How can a protein grip an exposed strand edge, where backbone groups need hydrogen-bond partners and small or greasy side chains lie among charged ones? That is the problem posed by this site on the ferrous iron transporter FeoA-like domain-containing protein from Acidihalobacter. All structures and outcomes here come from comparing computed models, not from measurement.

Target sequence: MSAGAARETRDSSGSSEGEFPLMLAVVGERVRVVACNGGEAMVKRLAAMGLGLGSELQLVQREGAAGAVVMQGASRMAIGLGLLHRIRVEKV

Starting minibinder, 86 residues: PGEKEFEKILNILNGLISEDFQEELKNMSPKERRKVLKQALERLQEEMRKLGIPFKFVFDEEGEGIEIPELLFFFRAMFRALEENQ

This is the structural model for those sequences.
């Protein structure tokens, strides 16, 4: 109930339209994990690895379709292709 | 300082990319392949941790194995982390 002050309460424009697959993030971009394709089990798996919903990441490297490297704080995570397009993020 | 950990990393990687091991992987069931590769990646992560470099491989452990291009990407990402922390 506290996030509304930073933004006008025109919630008709507050859609998740800015949500996109992590695969499409640009190097240098900071993003937040908002969803994961693959059901509850995949969400729990990702959370155990430190990629739970709400996690803030910075994309630091891309290698075409093979994978991406992100930073979460001081921790570097190499995320493989199989998960890269399943993790959905929003720009922060 | 950290030389033994680097040596272990190189030994693990050399084994994983060897033609003999690659041929063995092709003859394994998908389940066996996933187990062997998961164990190898976990050993690499532990050696990275011993070097003081927080690093994780993140991949889907269910169903599909790790494809060769994905594995090569993992190795490059790890080497870059090693270089940046020298």
């Amino acid at each position: 109930m506290s996030a509304g002050a930073a933004r006008e309460t025109r919630d008709s424009s507050g859609s998740s339209e800015g949500e996109f697959p992590l695969m499409l993030a640009v190097v240098g971009e900071r993003v937040r994990v908002v969803a994961c394709n693959g059901g509850e089990a995949m969400v729990k798996r990702l959370a155990a690895m430190g990629l739970g919903l709400g996690s803030e990441l910075q994309l630091v490297q891309r290698e075409g379709a093979a994978g991406a490297v992100v930073m979460q704080g001081a921790s570097r995570m190499a995320i493989g292709l199989g998960l890269l397009h399943r993790i959905r993020v929003e720009k922060v | 300082p950290g030389e033994k950990e680097f040596e272990k990393i190189l030994n693990i990687l050399n084994g994983l990319i060897s033609e003999d091991f690659q041929e063995e992987l092709k003859n394994m069931s998908p389940k066996e392949r996933r187990k062997v590769l998961k164990q190898a990646l976990e050993r690499l992560q532990e050696e990275m941790r011993k070097l003081g470099i927080p690093f994780k491989f993140v991949f889907d452990e269910e169903g599909e194995g790790i494809e060769i291009p994905e594995l090569l990407f993992f190795f490059r990402a790890m080497f870059r982390a090693l270089e940046e922390n020298q």

The binder pairs a strand with target R76, A78 and G80 and lays its fourth helix alongside. Each variant mutates the running best, and its mutations carry forward only if it improves on that design.

## Variant 1

Q: Could you assess whether F59Y/I68L makes a better or a worse predicted binder?

A: A better one, and it becomes the running best. Binder loop residue 59 only grazes target M49 and L83, with or without the hydroxyl, while helix residue 68 makes no lasting contact. The contacts do not explain the gain, and neither mutation can be credited alone.

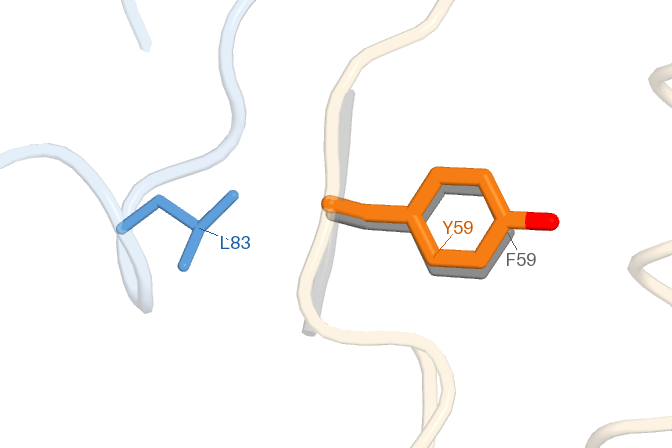
F59Y beside target L83, with the old side chain gray, the new one orange and target residues blue. Only one of the repeated predictions is pictured each time, with dashes for its possible hydrogen bonds; the text follows the consensus of the predictions, so the two can differ.

## Variant 2

Q: Does G63E/F74L compromise predicted binding?

A: Yes, severely. Binder F74, in the fourth helix, covers target A78 and G80, whereas leucine reaches only A78. Binder loop residue 63 stays off the target. A broad ring probably suits the flat patch left by alanine and glycine.

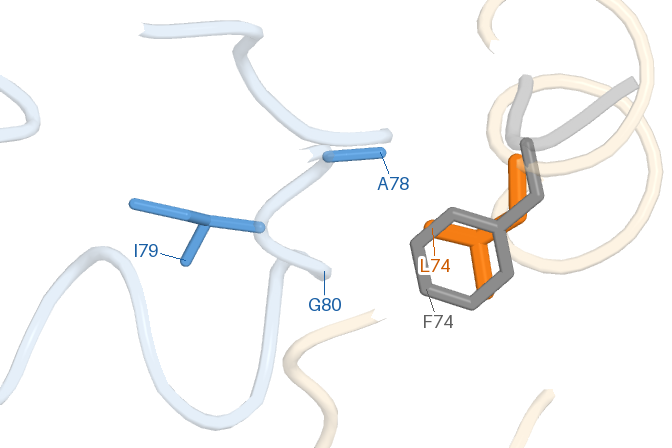
F74L with target A78, I79 and G80.

## Variant 3

Q: Does R49A/A81S give better predicted affinity than the running best has?

A: No, poorer. Binder residue 49, in the third helix, has no regular target partner, and binder residue 81 merely brushes target R76 before and after. The contacts leave this loss unexplained.

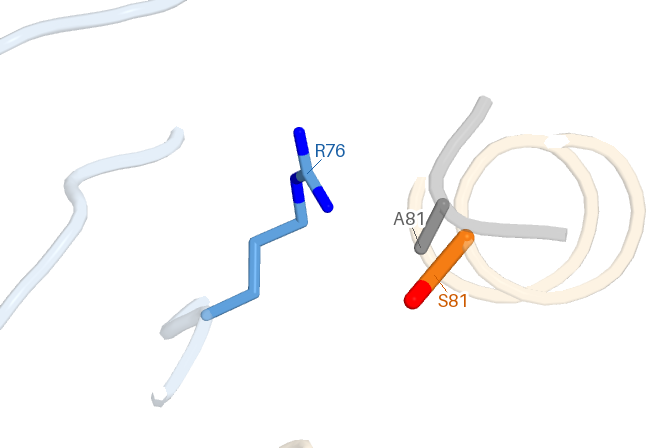
A81S near target R76.

## Variant 4

Q: Is the effect of V58M/F74I on modelled affinity enhancing, neutral or detrimental?

A: Strongly detrimental, and the binder can no longer be placed reliably. Binder strand residue V58 had nestled against target M49, L51, M77 and I79, its backbone bonded to A78 and G80. Methionine may be too long there, and isoleucine may not replace the ring of binder F74.

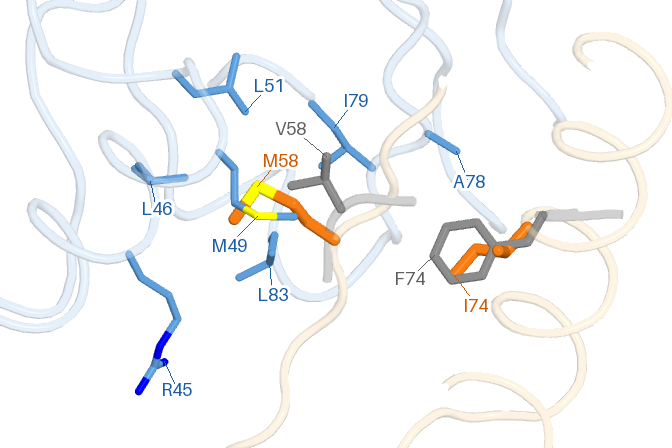
V58M/F74I with target residues including M49, L51, A78 and I79.

## Variant 5

Q: How does F57H/E70D affect the computed favourability of binding?

A: It falls sharply, leaving no trustworthy arrangement of the complex. Binder E70, in the fourth helix, had rested on target G80 and hydrogen-bonded to the L81 backbone; the shorter aspartate may not reach. Binder strand residue F57 hardly met target A78, but its replacement could also matter.

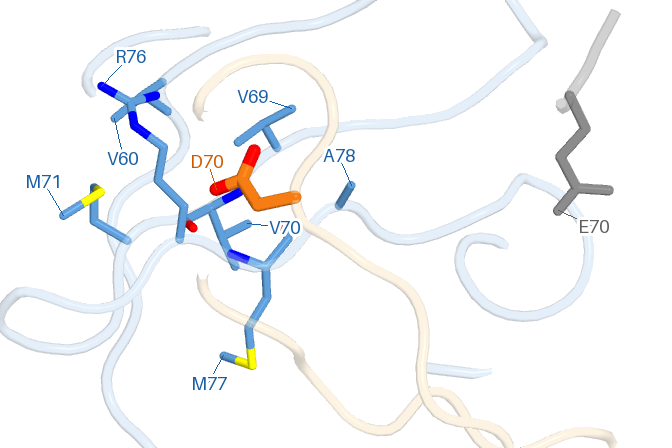
E70D, laid onto the earlier design's pose, with target residues including V69, M77 and A78.

## Variant 6

Q: Is the binder predicted to be better or worse with F55H/E84R?

A: Far worse, and its placement becomes uncertain. Binder strand residue F55 had lain against target R76 and A78, while binder helix residue E84 formed a salt bridge with that arginine. Reversing the charge plausibly brings repulsion, and histidine offers a less hydrophobic surface.

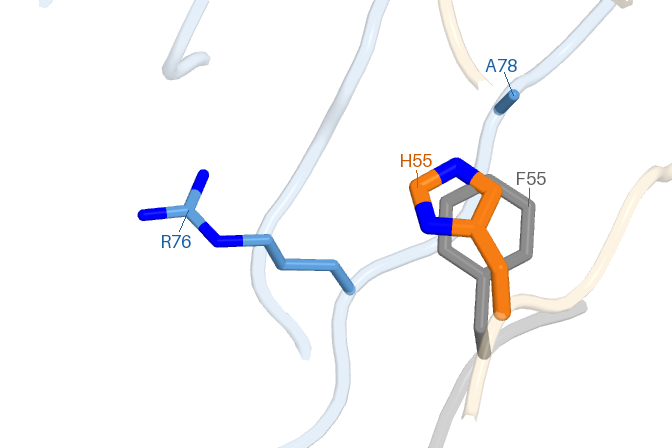
F55H with target R76 and A78.

## Variant 7

Q: Can you tell whether L41F/L72I compromises modelled binding?

A: It doesn't; it strengthens it in the model, and both mutations join the running best. Neither position, in the binder's third and fourth helices, engages the target consistently before or after. Binder E70, however, gains a hydrogen bond to the backbone of target G82. Repacking within the binder may position that glutamate better.

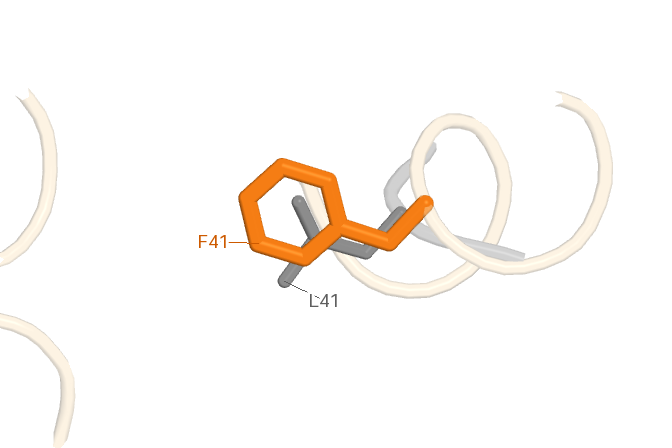
L41F, with no target residue near enough to draw.

## Variant 8

Q: Does N27K/R80E improve on the predicted affinity of the running best?

A: No, it is much poorer. Binder helix residue R80 leans on target Q61. Glutamate hydrogen-bonds to Q61 but sits near the like charge of target E63, a probable penalty. Binder E70 also loses its bond to target G82, while binder residue 27 remains outside the interface.

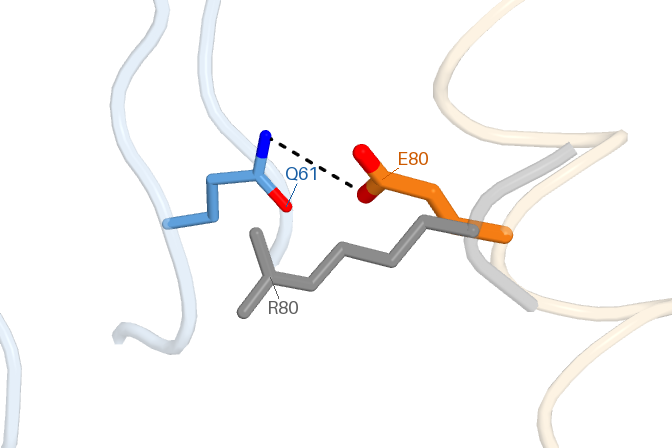
R80E beside target Q61.

## Variant 9

Q: How would you classify P69E/F74L for computed affinity: enhancing, neutral or detrimental?

A: Highly detrimental. Binder E69 meets target A66 more fully than proline does, but L74 again misses target G80, and binder F73 loses target A78. Two large losses sharing F74L suggest that the ring matters, though neither isolates it.

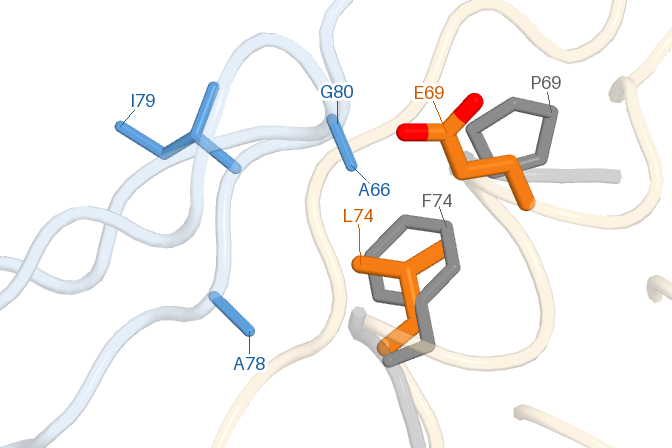
P69E/F74L with target A66, A78, I79 and G80.

## Variant 10

Q: What does G63E/R80E do to the predicted favourability of binding?

A: It goes down. Binder residue 80 now only skims target Q61, and binder E70 loses its bond to target G82. Binder E63 and D60 gain salt bridges to target R86, which may be why this loss is milder than with N27K/R80E.

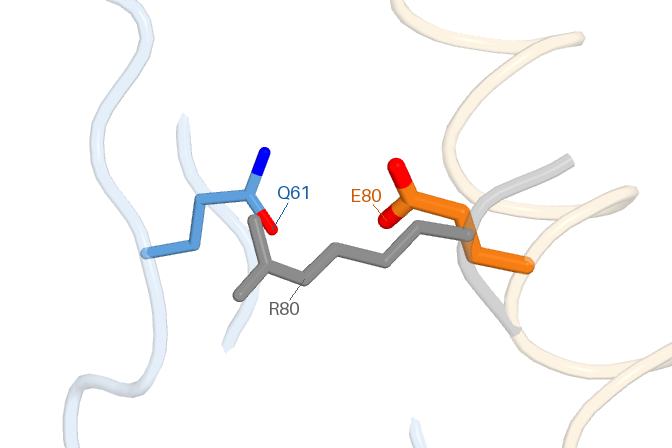
R80E with target Q61.

## Variant 11

Q: Could you judge whether D60I/E70S yields a better or a worse binder in the model?

A: A much worse one. Binder loop residue 60 trades its salt bridge with target R45 for packing against G82 and R86, keeping L83. Binder S70 loses glutamate's bonds to the backbone of target L81 and G82. The added packing apparently cannot repay those polar contacts.

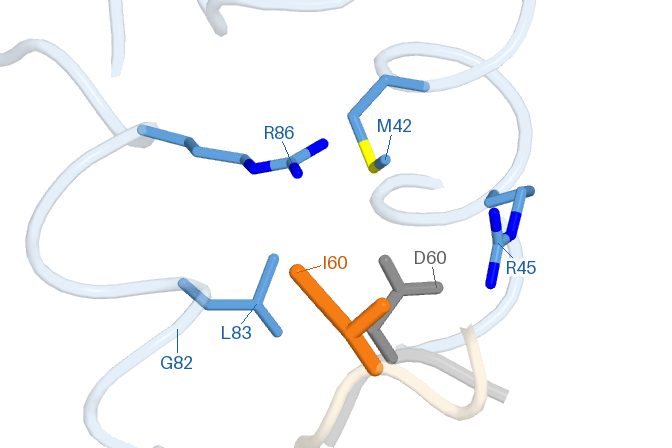
D60I with target M42, R45, G82, L83 and R86.

## Variant 12

Q: Is E70L/A77M expected to compromise binding?

A: Yes, badly. In the binder's fourth helix, M77 reaches target Q61, E63 and V69, where alanine made only glancing contacts. But the binder's L70 side chain cannot hydrogen-bond, and its F73 and F74 lose target V69 and G80 respectively. These losses seem to outweigh the new packing.

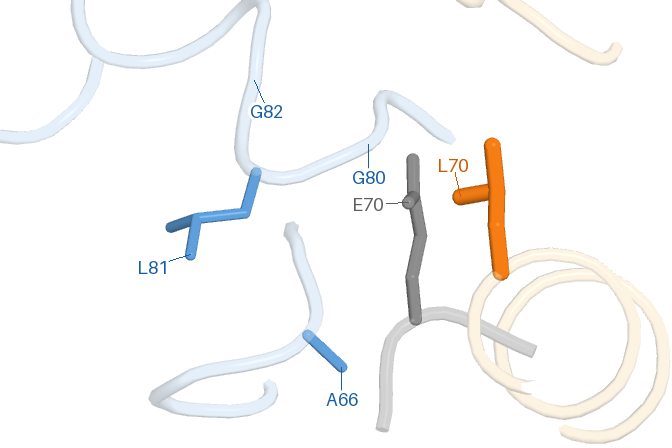
E70L with target A66, G80, L81 and G82.

## Variant 13

Q: Does F57M/R80S give better modelled affinity than the running best?

A: No, far poorer. Binder residue 57 still just brushes target A78, while S80 lets go of target Q61. Binder V58 loses target M77, and binder E70 its bond to target G82. Serine is neutral, so repulsion alone cannot explain every loss involving position 80; arginine's reach may count too.

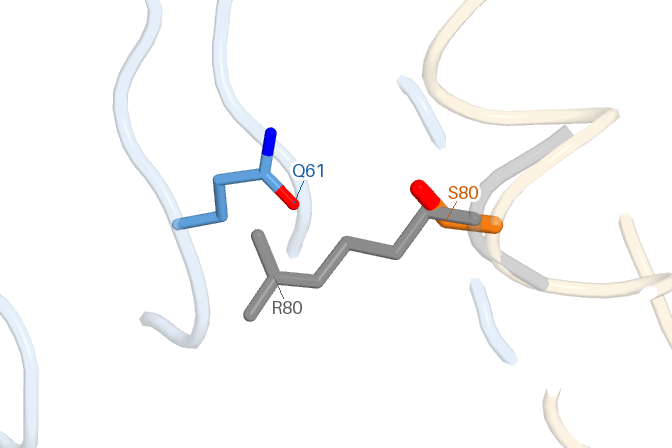
R80S near target Q61.

## Variant 14

Q: Is K56V/D60E enhancing, neutral or detrimental for predicted affinity?

A: Detrimental. Binder V56 keeps the strand pairing and touches target M49, but lacks lysine's hydrogen bond to that residue's backbone and its contact with target M77. Binder residue 60 switches its salt bridge from target R45 to R86. Either change could be responsible.

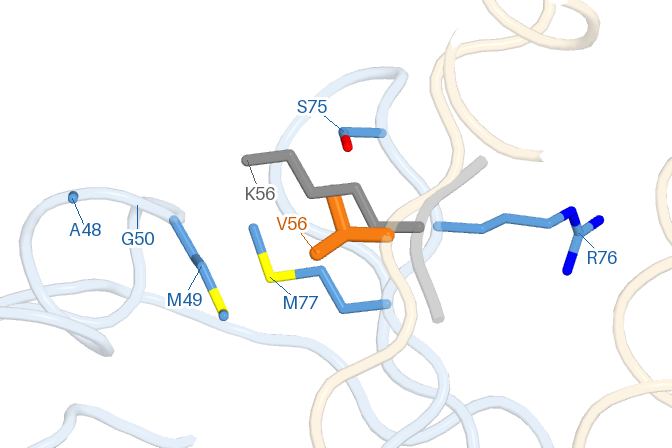
K56V with target residues including M49, R76 and M77.

## Variant 15

Q: How is the computed favourability of binding affected by F57Y/E70Q?

A: It drops steeply, and no dependable complex emerges. Glutamine has the length of binder E70 without its charge, which probably suits the backbone NH groups of target L81 and G82 at the start of a helix. The new hydroxyl at binder position 57 may also contribute.

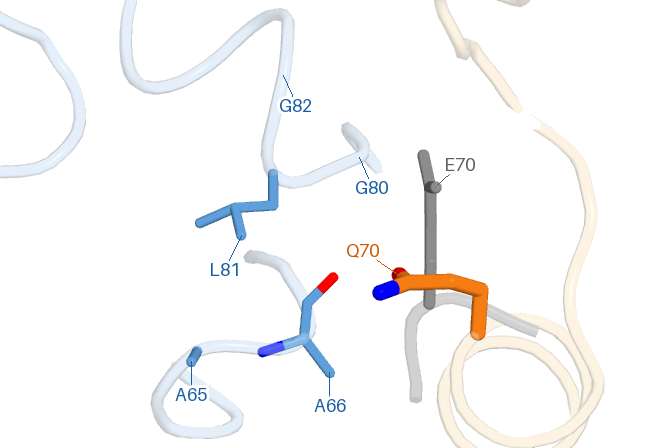
E70Q with target A65, A66, G80, L81 and G82.

## Variant 16

Q: Does D60T/E64N make a better or a worse predicted binder?

A: A far worse one. Binder T60 keeps target L83 but loses the salt bridge to R45, and binder loop residue 64 stays unengaged. Although binder E61 and E62 pick up salt bridges to target R45 and R86, binder E70 loses its bonds to the target backbone. The loop may help position that glutamate.

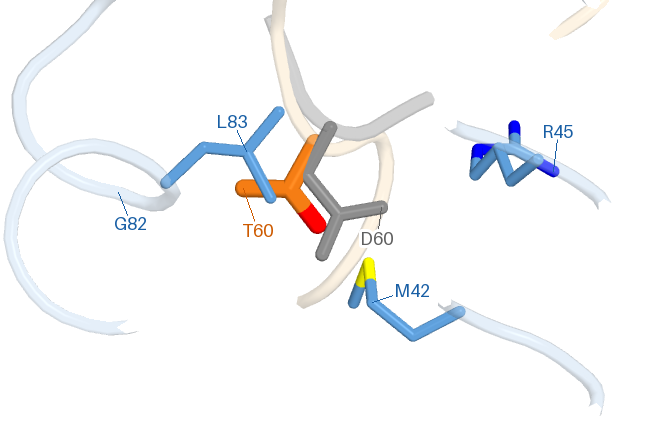
D60T with target M42, R45, G82 and L83.

## What this target wants

The overall best design carries L41F/F59Y/I68L/L72I and is predicted to bind far better than the start, with a confidently modelled interface.

Final sequence: PGEKEFEKILNILNGLISEDFQEELKNMSPKERRKVLKQAFERLQEEMRKLGIPFKFVYDEEGEGIELPELIFFFRAMFRALEENQ

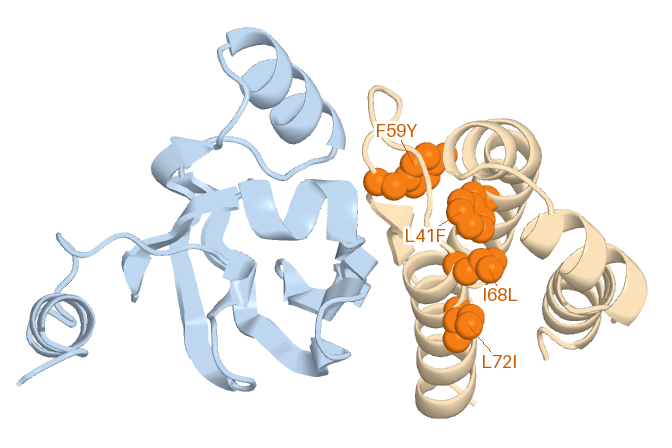
The final complex, with the target pale blue, the binder pale orange and side chains that differ from the start as orange spheres.

The predictions favour a binder whose backbone at P54, K56 and V58 pairs with the target strand. Along it, they favour a hydrophobic ring at 55, a lysine at 56 reaching the backbone of target M49, and a compact hydrophobic residue at 58. In the following loop, binder D60 complements target R45.

On the binder's fourth helix, they favour glutamate at 70 for the backbone of target L81 and G82, and phenylalanines at 73 and 74 over target A78 and G80. Long charged side chains complete the interface: binder R76 meets target E63, binder R80 meets target Q61, and binder E84 meets target R76.

Because mutations come in pairs, these preferences are inferences. They argue against shortening or neutralising binder E70, removing the F74 ring, replacing D60 or R80, or reversing the charge of E84. The predicted gains come from conservative changes outside the main contacts, with those side chains left in place.